A protein surface that mixes oily side chains with acidic ones poses a chemical problem: a binder must displace water from it without leaving buried polar groups unpaired. The site considered here, on the monooxygenase YcnE from Methanimicrococcus, spreads such a mixture over helices, strands and loops. The binder is a nanobody (VHH), with three variable loops, CDR1 to CDR3, on a supporting framework.

Target sequence: MLIVNAVIKIKPGTEKEFLEKVQPLITASRKDEGCLSYALFKSTEEENSFMMIEQWENPEMLEKHSQQPHYLKFGEDAGPLMAAELSIQAYPVAD

Starting binder sequence: DVQLVESGGGLVQAGGSLRLSCAASGFTVSDYFMYWGRQAPGKGREWVSFISANEGDPAYASSVKGRFTISRDNAKNTLYLQMNNLKPEDTALYYCAKLNGGRFLLGISWGQGTQVTVSS

Computed backbone of the complex, before any changes:
Amino acid sequence: MLIVNAVIKIKPGTEKEFLEKVQPLITASRKDEGCLSYALFKSTEEENSFMMIEQWENPEMLEKHSQQPHYLKFGEDAGPLMAAELSIQAYPVAD
Amino acid sequence: DVQLVESGGGLVQAGGSLRLSCAASGFTVSDYFMYWGRQAPGKGREWVSFISANEGDPAYASSVKGRFTISRDNAKNTLYLQMNNLKPEDTALYYCAKLNGGRFLLGISWGQGTQVTVSS
């Protein structure tokens, strides 16, 4: 089991559109095989900064998620809104 | 460009040991989540072990826990898998993988793999 933290930084003034585009991703991703949790959080200290906090059974389930139509569509829709590259860290959950 | 080159596979008798290496280029191994997977003949891919970035804790599949150890050598930019007490069911193509923070999407980079064959 692993925890994934994906930092998302968007361009100023794009928050409303970003939140509209990300909601279908969140809803569909929670149904992806091996997804244990999938939730978006907004930074209280840095404007235009979000973190997707995810839990996956294993790395193979995460790879399958990255190939899903809802994930690829999010990349197309959100790409123009992004201010920086996606920053991803992943961690094991200890027994 | 990102490259992952596995080595250290071979034929070994049950109970034996091997150490696999994954030499990385185009990125710094310690900055990324890295893992070992394997694919046995006639079976799907399965994960074996992973390690988080920046000296993070490792994790192991239940079938290899206590027998396999993942590590990395930052000076050599290389990921390792020490495999002890090998069993015939460990026979597989072993590959290392890098979790990419792709430009706007997650991606995974793979090596070509190294064959491990464990005879009974």

All structures are computed, as is every judgment of stronger, weaker or unchanged binding; nothing is measured. Each trial applies its replacements to the baseline, the best design up to that point. Numbering runs sequentially along each chain, without an antibody scheme, and residues belong to the binder unless assigned to the target.

## Trial 1: L99V+F104L

As a variant of the baseline, L99V+F104L is predicted to be a weaker binder. In CDR3, Leu99 rests against target Leu62, whereas the shorter valine finds no steady partner. Phe104 covers target Gly79 and Met82; leucine keeps the methionine and shifts toward target Phe74, Gly75 and Ala78. Lost reach at position 99 is a plausible cause, although the two effects cannot be separated. The starting design remains the baseline.

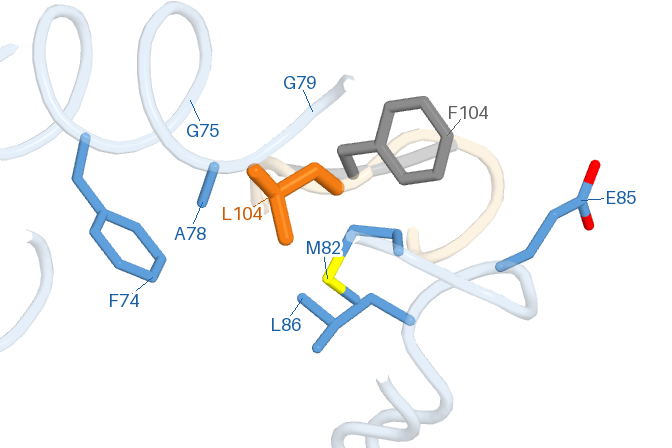
Close-up of F104L, with the old side chain in gray, the new one in orange, and target residues including Phe74, Gly75, Gly79 and Met82 in blue. Each close-up shows one of several predicted models, with close polar atoms joined by dashes; the text follows the consensus of the predictions, so the two can differ.

## Trial 2: A53W+L106W

The predicted result of A53W+L106W is a large setback. Ala53 in CDR2 only grazes target Gln89, but Leu106 in CDR3 nestles among target Leu62, Ser66, Tyr71 and Ile88, with a backbone hydrogen bond to that tyrosine. The variant cannot be placed reliably, so its contacts are unknown. Tryptophan may be too bulky for the space around position 106, though position 53 could also contribute. Neither replacement is kept.

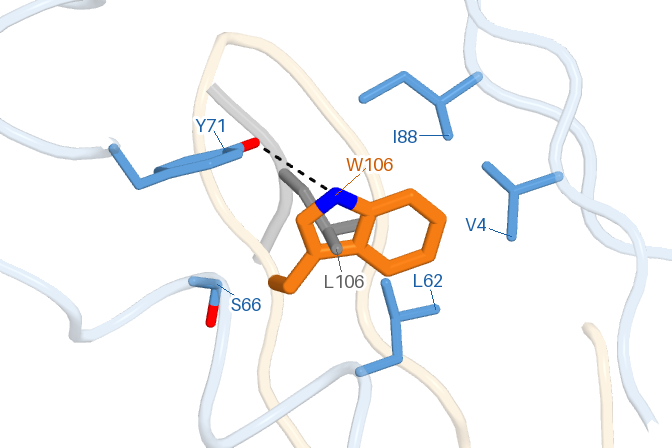
L106W beside target Val4, Leu62, Ser66, Tyr71 and Ile88.

## Trial 3: I108H

The modelled consequence of I108H is weakened binding. Both side chains at this CDR3 position lie against target Glu63, so histidine adds no partner, and elsewhere the salt bridge from framework Lys65 to target Asp95 disappears. The polar ring may pay more to shed its water without gaining a hydrogen bond in return. The baseline is unchanged.

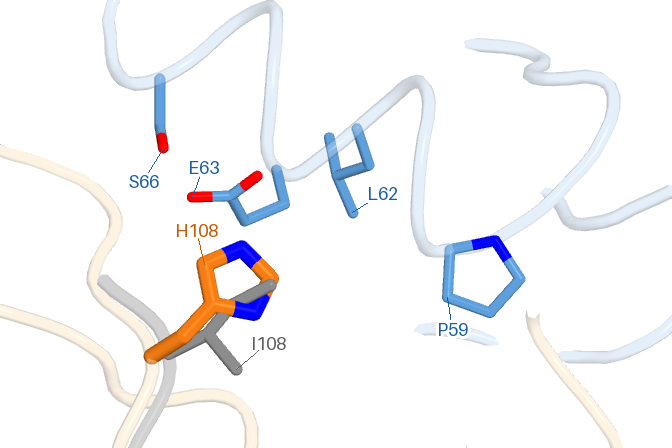
I108H beside target Pro59, Leu62, Glu63 and Ser66.

## Trial 4: A53S

Computation gives A53S weaker binding to the target. Where alanine merely brushes target Gln89, serine forms a hydrogen bond with it, so the contacts alone do not explain the decline. A hydroxyl already bonds well with water, and exchanging that partner for a protein side chain need not bring a net gain. Ala53 stays.

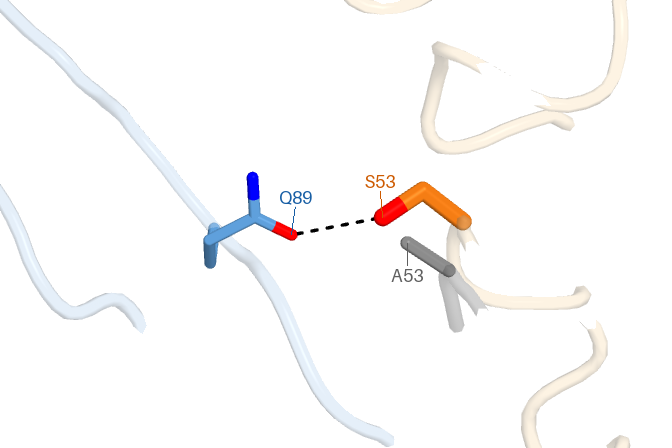
A53S next to target Gln89.

## Trial 5: F50W+L106V

The F50W+L106V replacements sharply reduce predicted affinity. In the baseline, Phe50 of CDR2 spans target Leu2, Pro59 and Pro92, while Leu106 sits between helical residues and Ile88 of the target. No dependable arrangement of the variant complex emerges. Tryptophan could crowd the first site, or valine could underfill the second, and the pair is set aside.

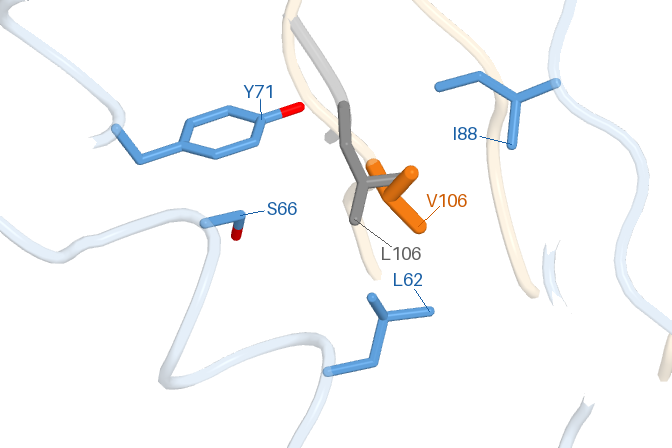
L106V among target Leu62, Ser66, Tyr71 and Ile88.

## Trial 6: F104T

With F104T swapped in, the design is expected to bind about as well as the baseline. Threonine retains the contacts with target Gly79 and Met82 and adds target Gly75. Leu99 also reaches target Ile88, while Arg103 loses its backbone hydrogen bond with target Leu86. These shifts may offset one another, and an aromatic ring appears dispensable at position 104. The replacement is not carried forward.

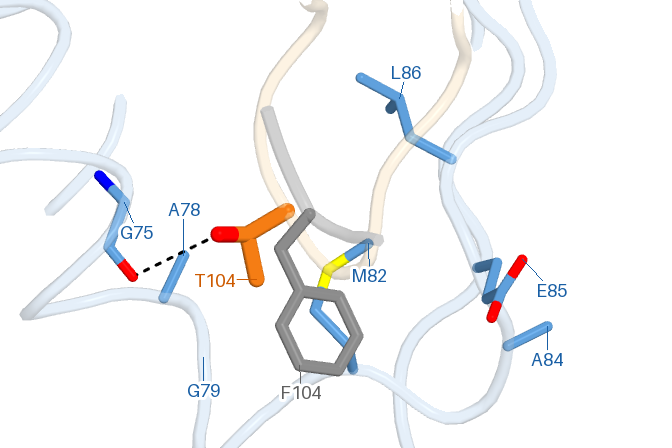
F104T with target Gly75, Gly79, Met82, Leu86 and their neighbours.

## Trial 7: S52T

Relative to the baseline, the S52T variant is a weaker binder in the prediction. Ser52 in CDR2 lies against target Tyr91. Threonine adds only a methyl group, but branching so near the backbone can be awkward at a close contact. That reading is tentative, because the variant's placement on the target is uncertain. Ser52 is retained.

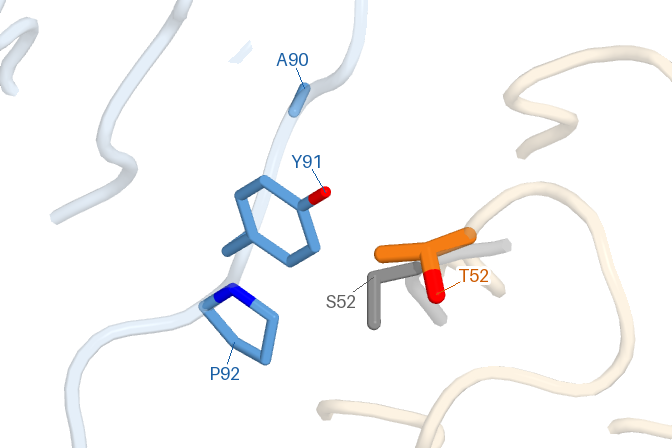
S52T beside target Ala90, Tyr91 and Pro92.

## Trial 8: F33L+L99I

F33L+L99I amounts to a computed setback. Phe33 in CDR1 bridges target Leu2, Pro59 and Ala90, of which leucine keeps only the alanine. Ile99 scarcely reaches target Leu62, and the salt bridge from Lys65 to target Asp95 is lost. Both replacements preserve hydrophobic character yet thin the packing, which suggests that shape matters here as well. Neither is adopted.

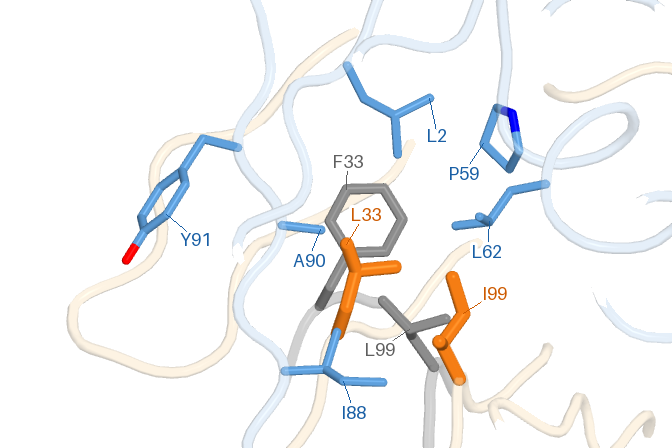
F33L+L99I with target residues including Leu2, Pro59, Leu62 and Ala90.

## Trial 9: F50I+P58W

The predicted consequence of F50I+P58W is roughly preserved binding. Ile50 holds target Pro92 but gives up target Leu2 and Pro59. At binder position 58, also in CDR2, tryptophan only skims target Pro92, as proline does. New contacts from Asp57 to target Pro92 and from Leu99 to target Ile88 may make up for the missing phenyl ring. The baseline stands.

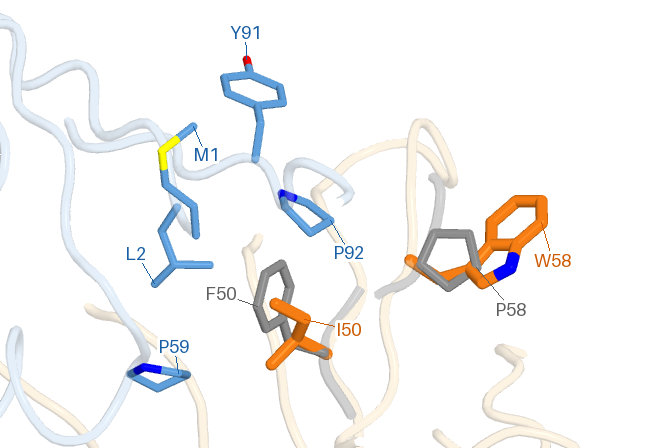
F50I+P58W near target Met1, Leu2, Pro59, Tyr91 and Pro92.

## Trial 10: Y35V+R103T

For Y35V+R103T, computed binding is far weaker. In the baseline, Tyr35 of CDR1 leans on target Pro59, and Arg103 of CDR3 pairs its backbone with that of target Leu86. Valine may fall short of the proline, or threonine may alter the loop's shape, but the variant yields no trustworthy structure against which to check either idea. Both are dropped.

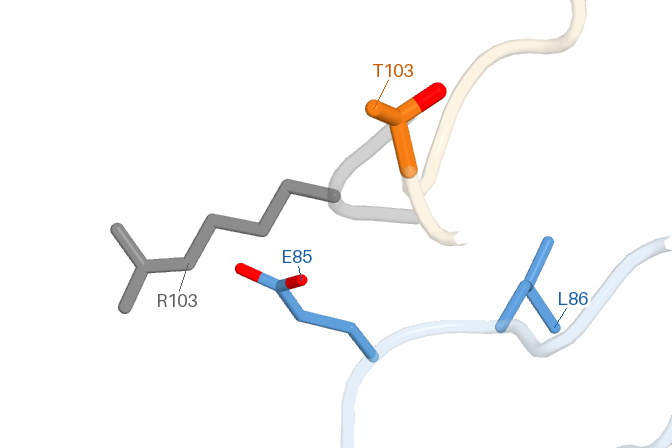
R103T beside target Glu85 and Leu86.

## Trial 11: I108F

The I108F replacement enhances predicted affinity. Phenylalanine keeps isoleucine's contact with target Glu63 and extends to target Leu62, probably because its broad, nonpolar ring covers more of the helix. Histidine, smaller and more polar, does not make that added contact.

The surroundings also adjust. Leu99 moves from target Leu62 to target Ile88, and Tyr35 and framework Tyr95 gain hydrogen bonds to target Glu60. Trp47 loses its backbone bond to that glutamate, and Lys65 its salt bridge to target Asp95, so neither interaction seems essential. This variant becomes the baseline.

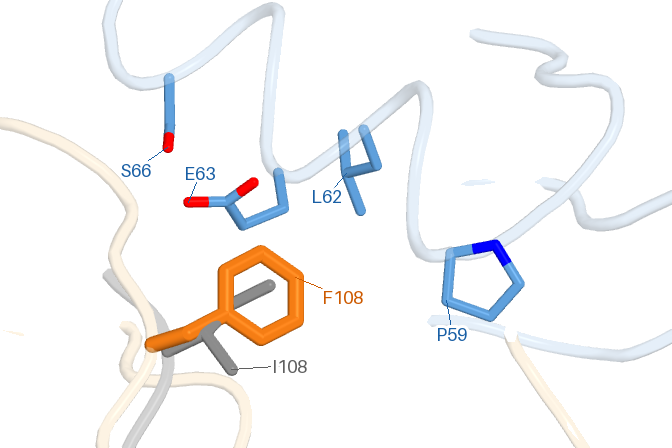
I108F beside target Pro59, Leu62, Glu63 and Ser66.

## Trial 12: F50N+S52T

As a variant of the new baseline, F50N+S52T is modelled as a weaker binder. Phe50 touches target Pro59 and Pro92, while asparagine retains only the former. Thr52 meets target Pro92 in place of serine's partner, target Tyr91, and Leu99 leaves target Ile88. An amide probably suits this nonpolar patch poorly, but S52T is unfavorable alone in trial 7 and could account for the decline. The pair is not kept.

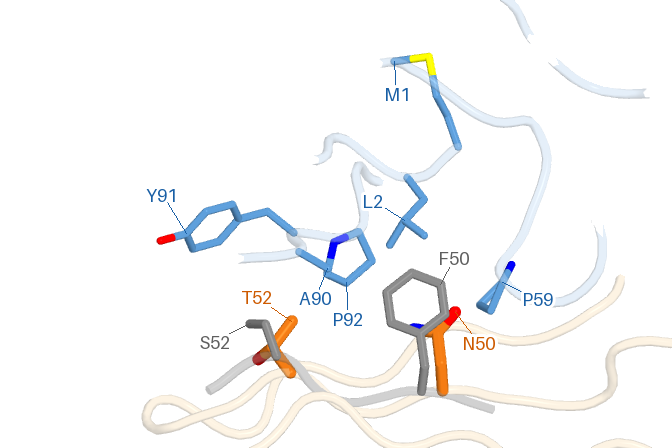
F50N+S52T with target residues including Leu2, Pro59, Tyr91 and Pro92.

## Trial 13: F104Y+L105F

Overall, F104Y+L105F is predicted to be a neutral change. Position 104 turns from target Gly79 and Met82 toward target Ala84 and Glu85, and bonds backbone to backbone with target Leu86. Leu105 contacts target Tyr71, Leu72 and Gly75; phenylalanine loses the leucine but adds target Phe74, Ala78, Gly79 and Met82.

Elsewhere, Phe50 regains target Leu2, Ser52 hydrogen-bonds to the backbone of target Ala90, and the Lys65 salt bridge returns. The extra contacts bring no evident benefit, perhaps partly because Phe105 takes over surface that its neighbour vacates. The baseline is retained.

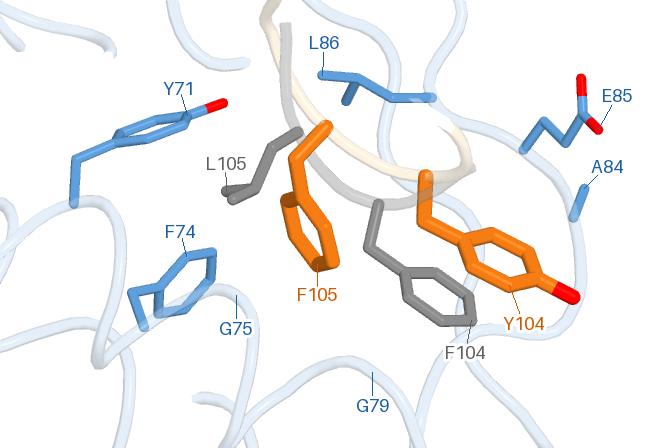
F104Y+L105F with target residues including Tyr71, Phe74, Gly79, Glu85 and Leu86.

## Trial 14: F50L

The expected effect of F50L is preserved binding. Leucine maintains the contacts with target Pro59 and Pro92 and picks up target Leu2, while Ala59 of the binder also meets target Pro92. An aliphatic side chain apparently covers this patch about as well as an aromatic one. With no clear advantage to the change, Phe50 stays.

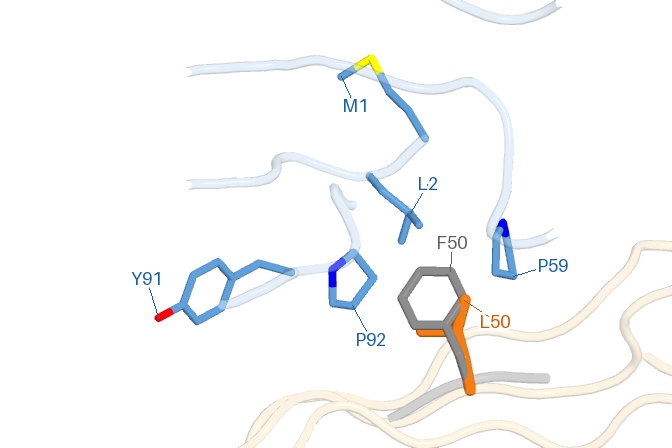
F50L near target Met1, Leu2, Pro59, Tyr91 and Pro92.

## Trial 15: G102S+F108I

Computation gives G102S+F108I weaker binding. Gly102 in CDR3 shares a backbone hydrogen bond with target Leu86, whereas serine makes only glancing contact with target Glu85 and Leu86. Restoring Ile108 forfeits target Leu62. The bonds from Tyr35 and Tyr95 to target Glu60 vanish as the Trp47 bond and Lys65 salt bridge return. This largely reverses trial 11, so any separate cost of serine is unresolved. Neither replacement is adopted.

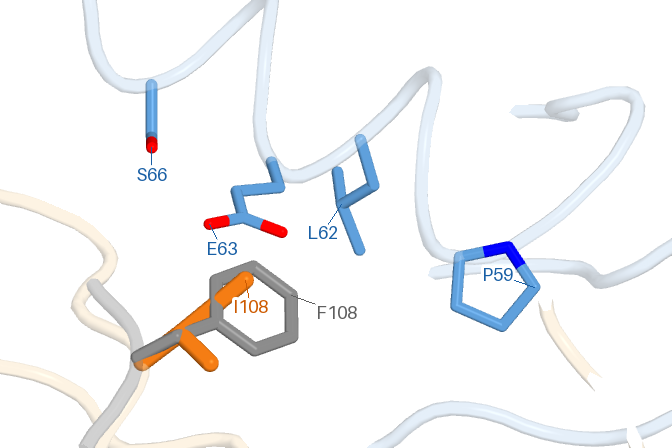
F108I beside target Pro59, Leu62, Glu63 and Ser66.

## Trial 16: N54G+F104I

Together, the N54G+F104I replacements raise predicted affinity. Ile104 keeps target Gly79 and Met82 and adds target Gly75, and Phe50 regains target Leu2. Position 54 in CDR2 has no lasting contact before or after.

Isoleucine may fit well against the shallow surface that glycines leave on the target helix. However, threonine reaches the same residues without a gain in trial 6. The difference could lie in isoleucine's greater hydrophobicity or in the backbone freedom of Gly54. Both replacements enter the baseline.

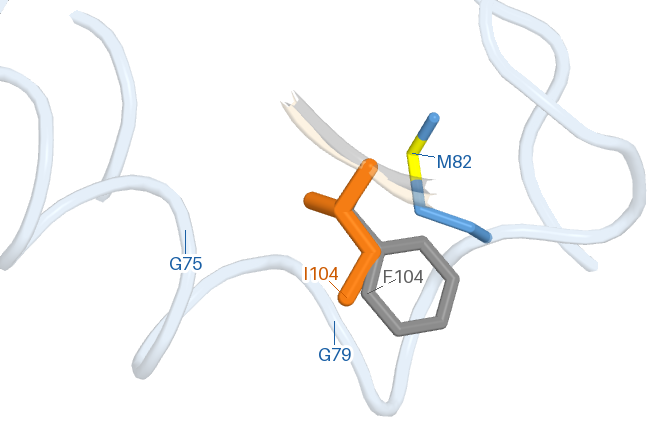
F104I beside target Gly75, Gly79 and Met82.

## Trial 17: L105H+F108L

With L105H+F108L swapped in, the design ends up a far weaker predicted binder. Leu105 lies across target Tyr71, Leu72 and Gly75, but histidine only grazes the tyrosine. Leu108 keeps target Glu63 and, like isoleucine, misses target Leu62. Tyr95 loses its bond to target Glu60 and Leu99 its contact with target Ile88, although Leu106 gains a backbone hydrogen bond to target Ser66. Reduced nonpolar packing at both positions plausibly explains the drop, and the pair is discarded.

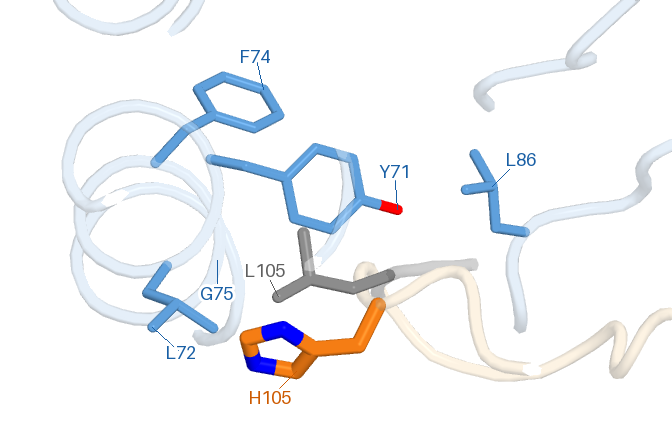
L105H with target Tyr71, Leu72, Phe74, Gly75 and Leu86.

## Trial 18: R103G+G107S

Swapping in R103G+G107S yields a stronger binder in the model. Gly103 keeps the backbone hydrogen bond with target Leu86, which evidently does not require the arginine side chain. Neither glycine nor serine at position 107 engages the target steadily. The contacts leave the gain unexplained, though altered conformational preferences in CDR3 are a possibility. Both replacements are carried forward.

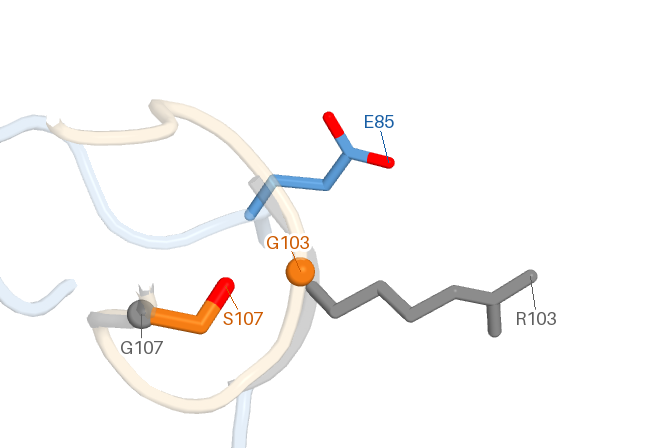
R103G+G107S shown with target Glu85.

## Trial 19: F33L+S52G

As a variant of the baseline, F33L+S52G is predicted to be a much weaker binder. Leu33 again keeps target Ala90 while losing target Leu2 and Pro59. Gly52 gives up target Tyr91 and only brushes target Pro92. Packing also lapses between Tyr35 and target Glu60, Trp47 and target Pro59, and Asp57 and target Pro92. Shrinking both side chains seems to loosen this whole side of the interface, and the baseline is unchanged.

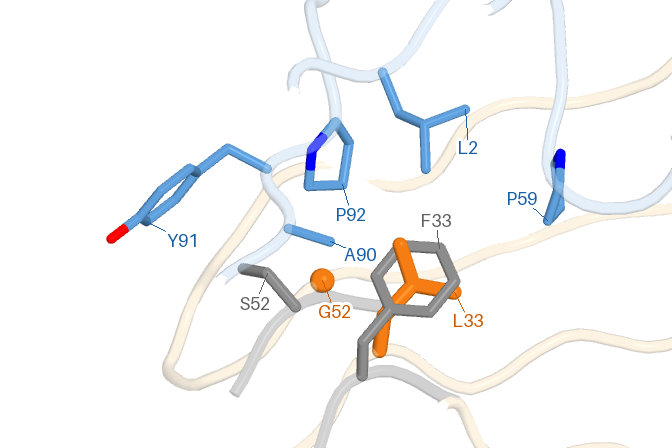
F33L+S52G near target Leu2, Pro59, Ala90, Tyr91 and Pro92.

## The resulting design

The best design combines N54G+R103G+F104I+G107S+I108F. Its predicted binding is far better than that of the start, and its interface is modelled with confidence.

Final binder sequence: DVQLVESGGGLVQAGGSLRLSCAASGFTVSDYFMYWGRQAPGKGREWVSFISAGEGDPAYASSVKGRFTISRDNAKNTLYLQMNNLKPEDTALYYCAKLNGGGILLSFSWGQGTQVTVSS

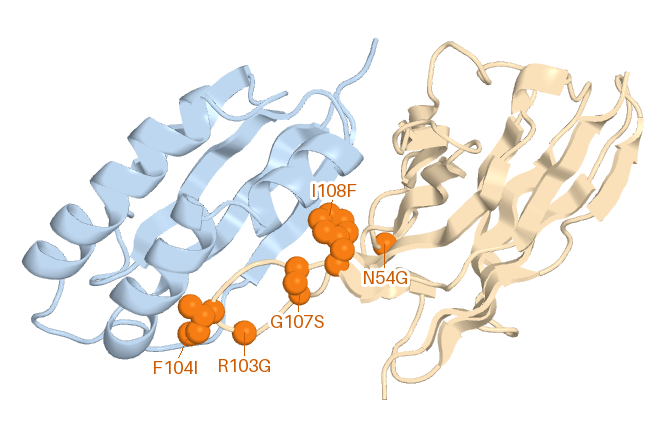
The whole final complex, with the target in pale blue, the binder in pale orange, and side chains that differ from the start as orange spheres.

## What the target asks of a binder

The predictions favor a CDR3 that lays well-fitted nonpolar side chains along the target helices. The clearest case is Phe108, which reaches target Leu62 where isoleucine, leucine and histidine do not. Leu105 and Leu106 both meet target Tyr71, and Leu99 meets target Ile88. Position 104 is more tolerant, with isoleucine in the best design. Gly102 and Gly103 hold target Leu86 through backbone bonds, while Gly54 and Ser107 come from favorable pairs and have no demonstrated individual role.

In CDR1 and CDR2, the favored pattern is an aromatic Phe33, a hydrophobic phenylalanine or leucine at position 50, and a small Ser52 against target Tyr91. The target's acidic groups have polar partners in the final model: Tyr35 and Tyr95 bond to target Glu60, framework Arg45 pairs with target Glu60 and Glu63, and Lys65 pairs with target Asp95.

Single replacements argue against threonine at binder position 52, serine at 53 and histidine at 108. Paired ones argue, less decisively, against shrinking Phe33 or Tyr35, resizing Leu106, putting valine or isoleucine at 99, and making 50 or 105 polar. Overall, the predictions favor preserving close nonpolar packing, and an added hydrogen bond or salt bridge does not by itself signal a better design.